A helical face crowded with carboxylates poses an awkward problem: a binder must replace the water around those charges while also covering the small nonpolar patches between them. The face here belonged to a DUF1707 SHOCT-like domain-containing protein from Brevibacterium, and the binder was an antibody Fv.

Target: MNHSDDPVVRIRIGHAECEAVIDTLRDAAADGRLTLDELDERIGCAAEARVFGDVDALVADLPVRRPSDQLRPLSAPH

Starting Fv: VH: EVQLQQSGPELVKPGASVKISCKASGYTFTDYYMNWVKQSHGKSLEWIGNIDPENGDTSYNQKFKGKATLTVDKSSTTAYMELRSLTSEDSAVYYCTRMDKKSKLFNYWGQGTTLTVSS VL: DIVMTQSHKFMSTSVGDRVSITCKASQDIGIKLAWYQQKPGQSPKLLIYSAKIRKTGVPDRFTGSGSGTDFTFTISSVQAEDLAVYYCQQTDDTPFTFGGGTKLEIK

Predicted complex (target, then binder):
């Protein structure tokens, strides 16, 4: 999917979304999925994030729900 | 473990050149910028410039253009800084430091290389 | 060039005291501000990044605050091992400039 075509990823985040991503990153480090260096580097990026696309990228390689997915409807029933 | 190991102290005469090395280990060398910083005796830190080891692209503080030349050798994971036309004002401790390309964190520093320019 | 100014070159304090070190930027740098500690004979060590975020492993007594042009670094209860020079650095634009440093002395 092209990020520039998805309107949800352009929606601005607030403090709550930023803090939630930072908590997710800390959990990933505690689980051994990130080194402590990677943790600080990603938290540094999260602190400057402005839109959901910015924070989605920070968890893209982790087994977690993307921040922007909280704004999308669940899969339609068949 | 991430390590930046710099070459040893240098004592040189005015007008000479020197090449300081910074051997990187414990990480993927091309994923981070390598930066160089000057610290004159008991004084503040001055950013000299950086190099992207992936492609050799450099950025210099204007103050150090013509003085410093930054290069890398990817096969040895070593960064170099050459200082030319040395004067006593070039006497300082020089650091290499790794910077994350996105976050701009300078989270690892070499031990420093002391350069003394003396007649 | 963005000029980073630390108005106090020296500060004297006692173990257990609270101390604050200031840093001013010559233009708005947002939160792109780091604080470093340099002990005698050692390389600088990153303590705080993004103005207020403590690097992993840095003790809780070290905090940072501010945005834009005015920044503060605080040690809430000074320890003897905190004897060092403290530098701010902006990472907004090249050249990535440092403040002049503030030497903390323990009396």
């Amino acid at each position: 999917m092209n990020h520039s075509d998805d309107p949800v990823v352009r929606i601005r985040i607030g403090h709550a979304e930023c803090e939630a991503v930072i908590d997710t990153l800390r959990d990933a480090a505690a689980d051994g999925r990130l080194t402590l260096d990677e943790l600080d580097e990603r938290i540094g990026c999260a602190a400057e994030a402005r839109v959901f696309g910015d924070v989605d990228a920070l968890v893209a390689d982790l087994p977690v729900r993307r921040p922007s997915d909280q704004l999308r409807p669940l899969s339609a029933p068949h | 473990e991430v390590q930046l190991q710099q070459s040893g102290p240098e004592l040189v005469k005015p007008g000479a050149s020197v090449k300081i090395s910074c051997k990187a280990s414990g990480y993927t060398f091309t994923d981070y910028y390598m930066n160089w910083v000057k610290q004159s005796h008991g004084k503040s830190l001055e950013w000299i410039g950086n190099i992207d080891p992936e492609n050799g692209d450099t950025s210099y503080n204007q103050k150090f253009k013509g003085k410093a030349t930054l290069t890398v050798d990817k096969s040895s994971t070593t960064a170099y800084m050459e200082l030319r036309s040395l004067t006593s004002e070039d006497s300082a401790v020089y650091y290499c430091t790794r910077m994350d390309k996105k976050s701009k964190l300078f989270n690892y520093w070499g031990q420093g290389t002391t350069l003394t320019v003396s007649s | 060039d963005i000029v980073m100014t630390q108005s106090h070159k020296f500060m004297s304090t006692s173990v257990g005291d609270r101390v604050s070190i200031t840093c001013k930027a010559s233009q708005d740098i947002g939160i792109k501000l780091a604080w470093y500690q340099q002990k005698p004979g050692q390389s600088p060590k990153l303590l705080i990044y993004s103005a207020k975020i403590r690097k992993t492993g840095v003790p809780d007594r070290f905090t940072g605050s501010g945005s834009g042009t005015d920044f503060t670094f605080t040690i809430s209860s000074v320890q003897a091992e905190d004897l060092a020079v403290y530098y701010c650095q902006q990472t907004d634009d090249t050249p990535f400039t440092f403040g002049g440093g503030t030497k903390l002395e323990i009396k």

Every structure and binding effect described here was computed, not measured. Numbering runs sequentially along each chain, without an antibody numbering scheme. At the start, the heavy chain met target Asp37, Asp40 and Glu41, while the light chain stretched from Asp40 across Ile43, Gly44 and Ala47 to Glu48.

The first mutant, heavy-chain Y32F, changed a CDR-H1 tyrosine that lay against target Glu41 and hydrogen-bonded to it. Grafting it onto the starting design loosened the predicted grip. The ring stayed in contact, so the missing hydroxyl bond was the likely cost.

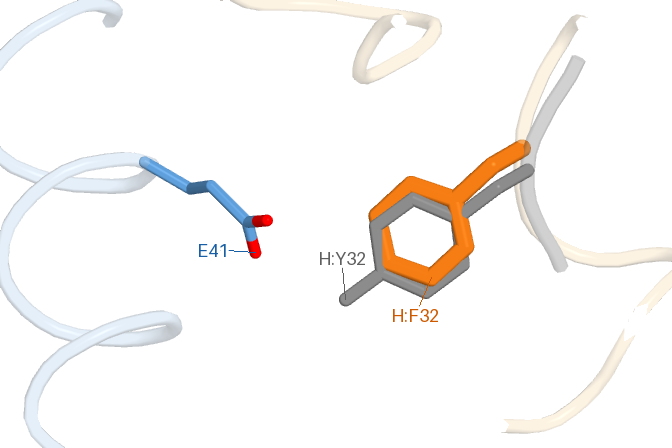
Heavy-chain Y32F beside target Glu41, with the old side chain gray, the new one orange and target residues blue. These views use one predicted model apiece and draw its polar contacts as dashes; a bond that most other predictions lack is treated as absent in the text.

Heavy-chain M99L+D100G+K102Y+L105S rewrote CDR-H3, where Met99 had no steady contact, Asp100 pressed against the like-charged target Glu41, Lys102 grazed Cys45 and Leu105 rested on Asp40. Following these edits, predicted binding was sharply reduced. No reliable placement emerged, leaving the cause unresolved.

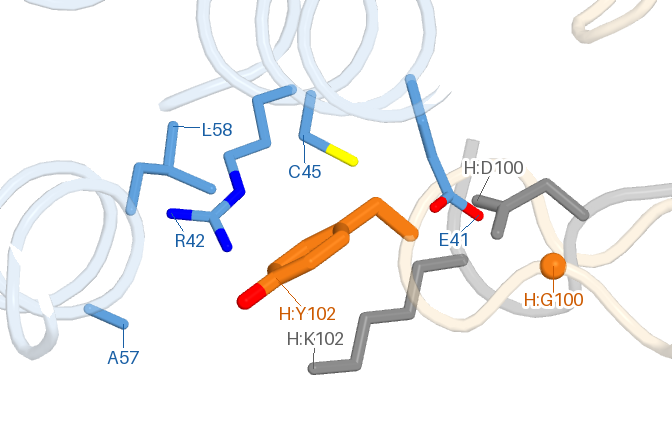
Heavy-chain K102Y and D100G with target Glu41, Arg42 and Cys45.

Heavy-chain S103G removed a small side chain lying on target Glu41. Relative to the starting design, modelled binding deteriorated. Glycine only brushed Cys45, and probably both gave up packing and made the loop more flexible.

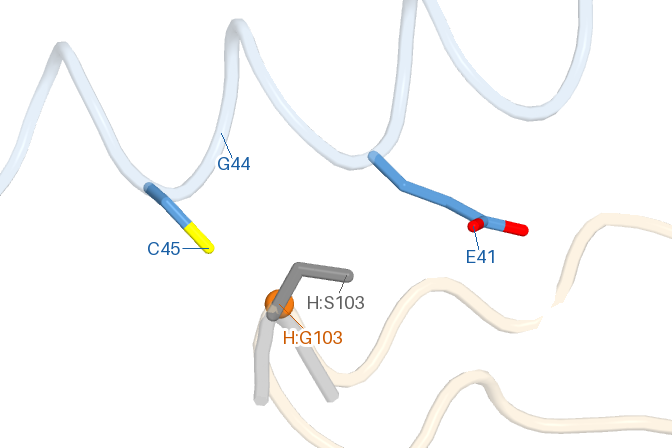
Heavy-chain S103G with target Glu41, Gly44 and Cys45.

Heavy-chain K102R+Y108T came with light-chain I53N+T56F. Besides Lys102, this replaced Tyr108, hydrogen-bonded to target Asp37, and two CDR-L2 residues: Ile53, on Ile43, and Thr56, bonded to Asp40 through side chain and backbone. With these applied, binding was predicted to be roughly maintained. Arg102 settled on target Cys45, and Phe56 reached Leu36 while keeping the backbone bond. That perhaps offset the faint contacts of Thr108 and Asn53 and the loss of heavy-chain Arg98's salt bridge to Glu41.

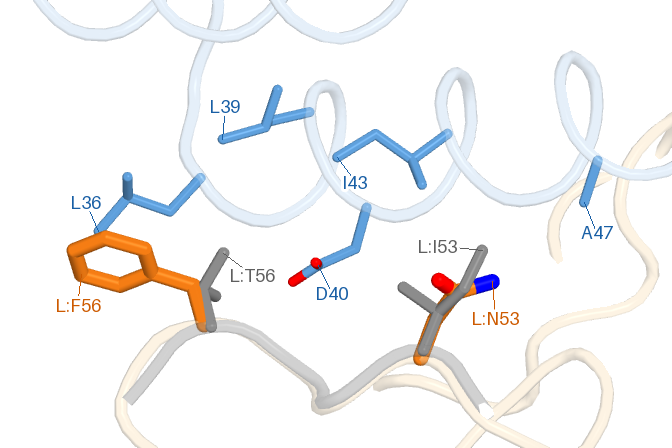
Light-chain T56F and I53N with target Leu36, Asp40, Ile43 and Ala47.

Light-chain I31S+K32H+I53E+K55H altered Ile53 along with Ile31, which covered target Ala47 and Glu48, Lys32, also on Glu48, and Lys55, at the fringe of Asp40. Grafting these on greatly weakened the predicted hold. The histidines hydrogen-bonded to Glu48 and Asp40, and Glu53 paired with target Arg26 but approached Glu19, while Ser31 lost contact. The new bonds probably could not repay lost packing and a more negative binder facing an acidic surface.

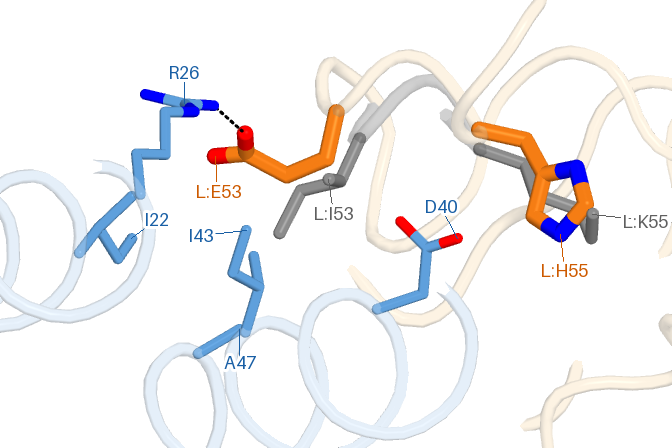
Light-chain I53E and K55H with target Arg26, Asp40 and Ile43.

Heavy-chain Y32R+K104R replaced the tyrosine on target Glu41 and a lysine without steady contact. Afterwards, computed binding was essentially unaltered. Arg32 formed a salt bridge with Glu41, apparently an even trade for the tyrosine's bond and packing, and Arg104 found no partner.

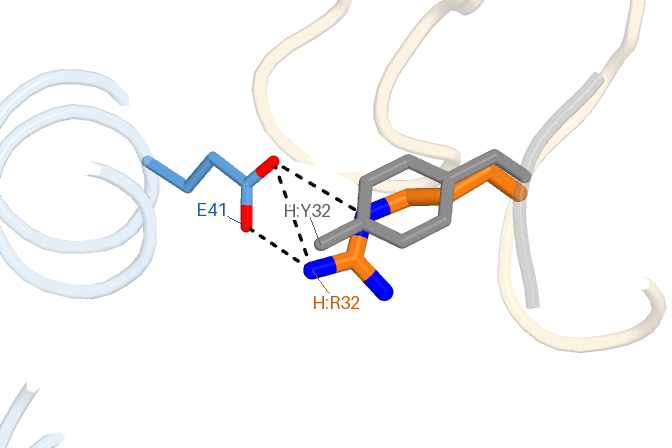
Heavy-chain Y32R with target Glu41.

Heavy-chain R98Y+S103G+Y108L with light-chain I31V changed Arg98, salt-bridged to target Asp37 and Glu41, plus the residues on Glu41, Asp37 and Ala47 described above. Against the starting design, predicted binding fell steeply, and the model could not dock the Fv with confidence. Stripping partners from the carboxylates was a plausible cause, though S103G had already hurt alone.

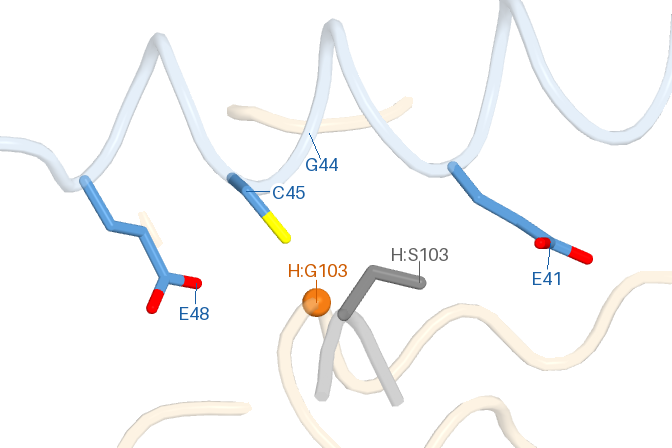
Heavy-chain S103G with target Glu41, Gly44, Cys45 and Glu48.

Heavy-chain Y32R with light-chain T56H exchanged hydrogen-bond donors to target Glu41 and Asp40, respectively. With both applied, binding was expected to stay about level. Arg32 again paired with Glu41, while His56 preserved the threonine's bonds and extended onto Leu36 and Asp37. Both seemed to be adequate substitutes.

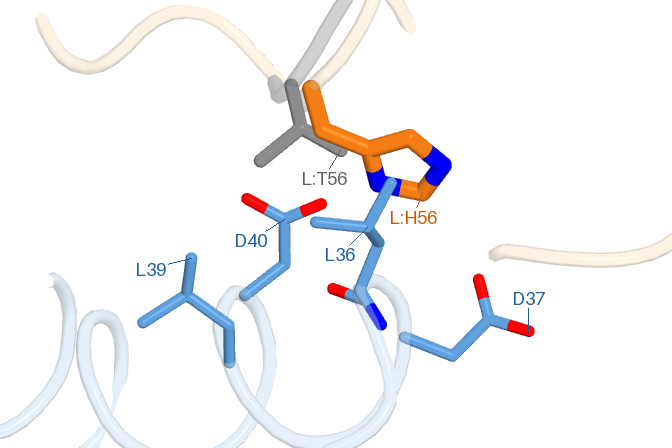
Light-chain T56H with target Leu36, Asp37 and Asp40.

Heavy-chain L105P with light-chain K55D changed the leucine on target Asp40 and the lysine skirting it. Grafting this pair on loosened the modelled grip drastically and left no dependable complex. Proline may have distorted CDR-H3, and aspartate may have repelled Asp40.

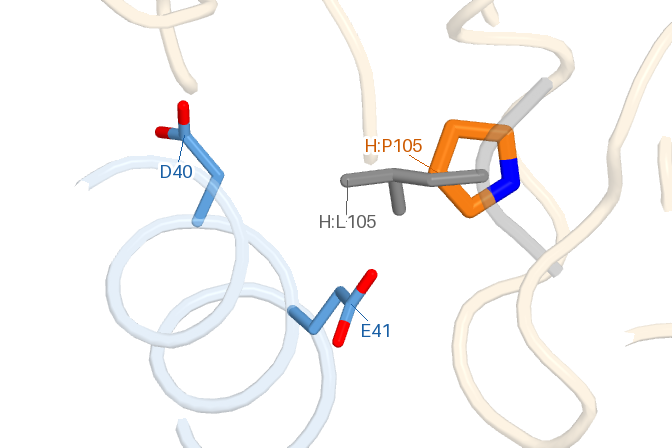
Heavy-chain L105P, laid onto the earlier design's pose, with target Asp40 and Glu41.

Heavy-chain Y32R+S103F with light-chain S50N+I53N changed Tyr32 and Ser103 on target Glu41, Ser50 at the edge of Gly44 and Ala47, and Ile53 on Ile43. Following these edits, predicted binding was much reduced, with the pose uncertain. Larger side chains at 103 and 50 might together have crowded the helix.

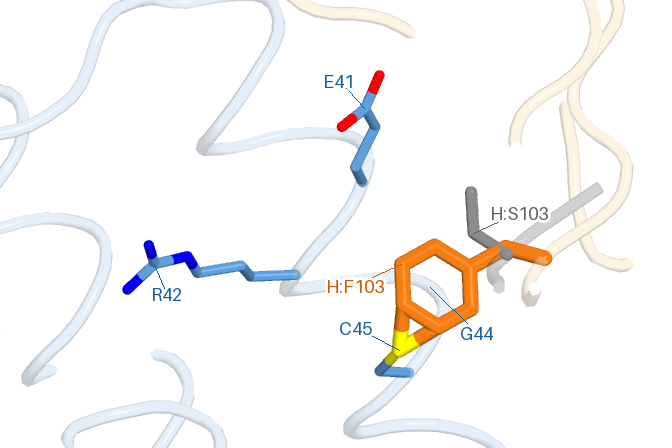
Heavy-chain S103F with target Glu41, Gly44 and Cys45.

Light-chain I31A+T56S shortened the isoleucine over target Ala47 and Glu48 and the threonine on Asp40. Compared with the starting design, computed binding deteriorated. Ser56 kept the hydrogen bonds and touched Leu36, whereas Ala31 fell out of reach, making position 31 the likelier source of the loss.

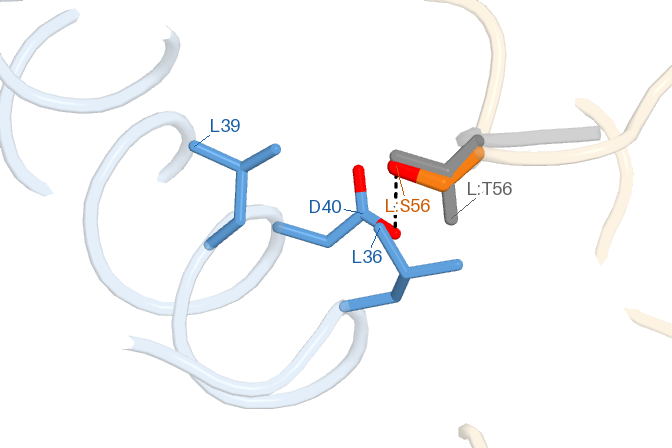
Light-chain T56S with target Leu36 and Asp40.

Heavy-chain Y32K+M99S+D100G+S103F replaced the noncontacting Met99 and the tyrosine, aspartate and serine around target Glu41. With these applied, predicted binding was about the same. Lys32 paired with Glu41, Gly100 removed a like charge, and Phe103 lay on Gly44 and Glu48. Heavy-chain Asn107 gained a hydrogen bond to Asp37 as Tyr108 lost its own, and Arg98 released Glu41. Gains and losses seemingly cancelled, and bulk at 103 was tolerable in this altered loop.

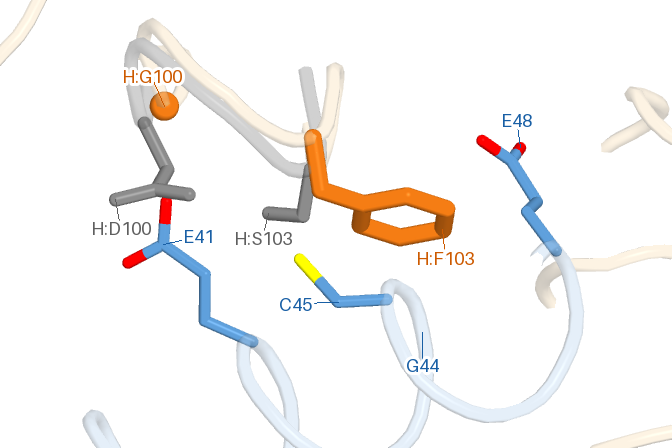
Heavy-chain S103F and D100G with target Glu41, Gly44 and Glu48.

Light-chain I53F+T56H changed the CDR-L2 residues on target Ile43 and Asp40. Grafting them on tightened the predicted grip, and this mutant became the best design so far. Phe53 spread across Ile22, Ile43 and Ala47, while His56 again reached Leu36 and Asp37. Since T56H had appeared in a neutral mutant, the ring's wider nonpolar coverage was the likelier contributor, though it was never tested alone.

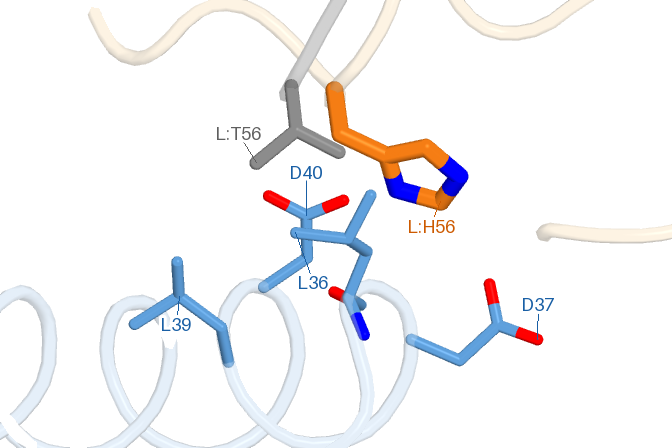
Light-chain T56H with target Leu36, Asp37, Leu39 and Asp40.

On that background, heavy-chain S103R replaced a serine now touching target Glu41 and Gly44. Following this edit, computed binding was greatly reduced. Yet Arg103 paired with Glu48, bonded to the Gly44 backbone and lay on Cys45, and other heavy-chain contacts formed with Asp37 and Cys45. Meanwhile heavy-chain Leu105 left Asp40 and Asn107 lost a hydrogen bond to Glu41. Accommodating arginine may have displaced the loop, though the contacts hardly explained so large a drop.

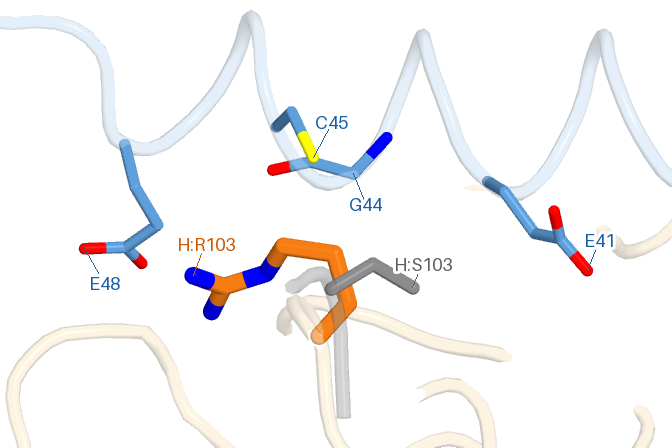
Heavy-chain S103R with target Gly44, Cys45 and Glu48.

Heavy-chain Y108R replaced the tyrosine that touched and hydrogen-bonded to target Asp37. Relative to the best design so far, predicted binding improved, and the edit was carried forward. Arg108 formed a salt bridge with Asp37, and heavy-chain Arg98 regained its own, which had lapsed in the preceding best design. Positive charge appeared to suit this carboxylate better than a hydroxyl.

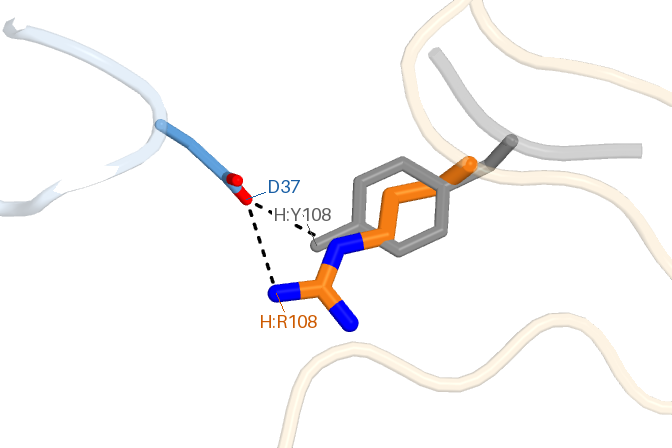
Heavy-chain Y108R with target Asp37.

Heavy-chain K102G+K104R came with light-chain K55R+D93S. Lys102 and Lys55 only skimmed target Cys45 and Asp40, respectively, and neither Lys104 nor Asp93, in CDR-L3, had a steady contact. With these applied, modelled binding was enhanced, and all were kept. Arg55 reached Asp37 in a salt bridge, the only new interaction and a plausible explanation, although loop shape or the removed negative charge could have contributed.

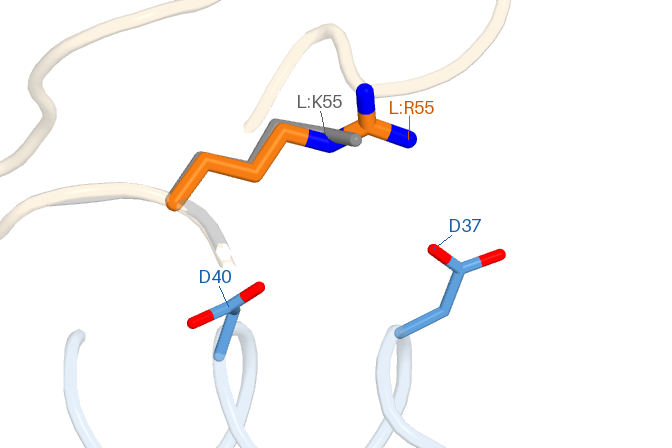
Light-chain K55R with target Asp37 and Asp40.

Heavy-chain Y32N+D100S+S103M with light-chain R55K changed residues around target Glu41 and the arginine on Asp37. Grafting these onto the best design so far severely loosened the predicted grip, and no convincing arrangement remained. Asparagine may have been too short for Glu41, and lysine had not paired with Asp37 before.

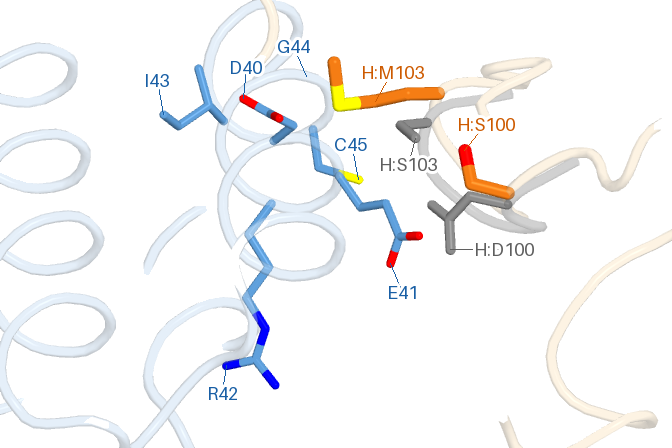
Heavy-chain S103M and D100S, laid onto the earlier design's pose, with target Glu41, Gly44 and Cys45.

Heavy-chain G102L+L105T+R108L with light-chain F53I altered the residues near target Cys45, on Asp40, paired with Asp37 and covering the Ile43 patch. Following these edits, computed binding dropped heavily, without a trustworthy pose. Surrendering a salt bridge and aromatic packing together was probably costly, though no single edit could be blamed.

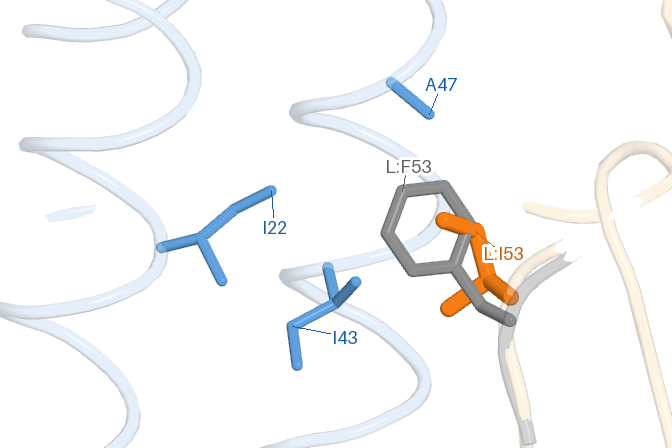
Light-chain F53I, laid onto the earlier design's pose, with target Ile22, Ile43 and Ala47.

The overall best design carried heavy-chain K102G+K104R+Y108R and light-chain I53F+K55R+T56H+D93S. It was predicted to bind far better than the start, through a confidently modelled interface.

Final Fv: VH: EVQLQQSGPELVKPGASVKISCKASGYTFTDYYMNWVKQSHGKSLEWIGNIDPENGDTSYNQKFKGKATLTVDKSSTTAYMELRSLTSEDSAVYYCTRMDKGSRLFNRWGQGTTLTVSS VL: DIVMTQSHKFMSTSVGDRVSITCKASQDIGIKLAWYQQKPGQSPKLLIYSAKFRRHGVPDRFTGSGSGTDFTFTISSVQAEDLAVYYCQQTDSTPFTFGGGTKLEIK

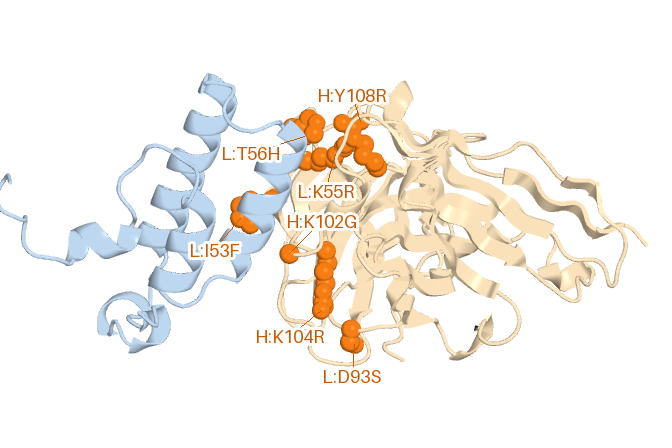
The final complex, with the target pale blue, the binder pale orange and side chains that differ from the start as orange spheres.

For this target, the predictions favored arginines around Asp37, at heavy-chain 98 and 108 and light-chain 55. Glu41 wanted a hydrogen-bond donor or cation at heavy-chain 32, supported by Arg98 and Asn107. Asp40 was held by heavy-chain Leu105, the unedited light-chain framework residue Tyr49, and light-chain 56, where histidine combined polar bonds with contact to Leu36. Nonpolar coverage was favored too: an aromatic ring at light-chain 53 over target Ile22, Ile43 and Ala47, and isoleucine at light-chain 31.

The predictions argued against shrinking light-chain Ile31, adding acidic side chains to CDR-L2, or replacing heavy-chain Leu105, although those edits always came with others. Serine was safest at heavy-chain 103, where glycine and arginine each lowered predicted binding alone. Even on this acidic face, a new salt bridge seemed worthwhile only when the surrounding contacts survived.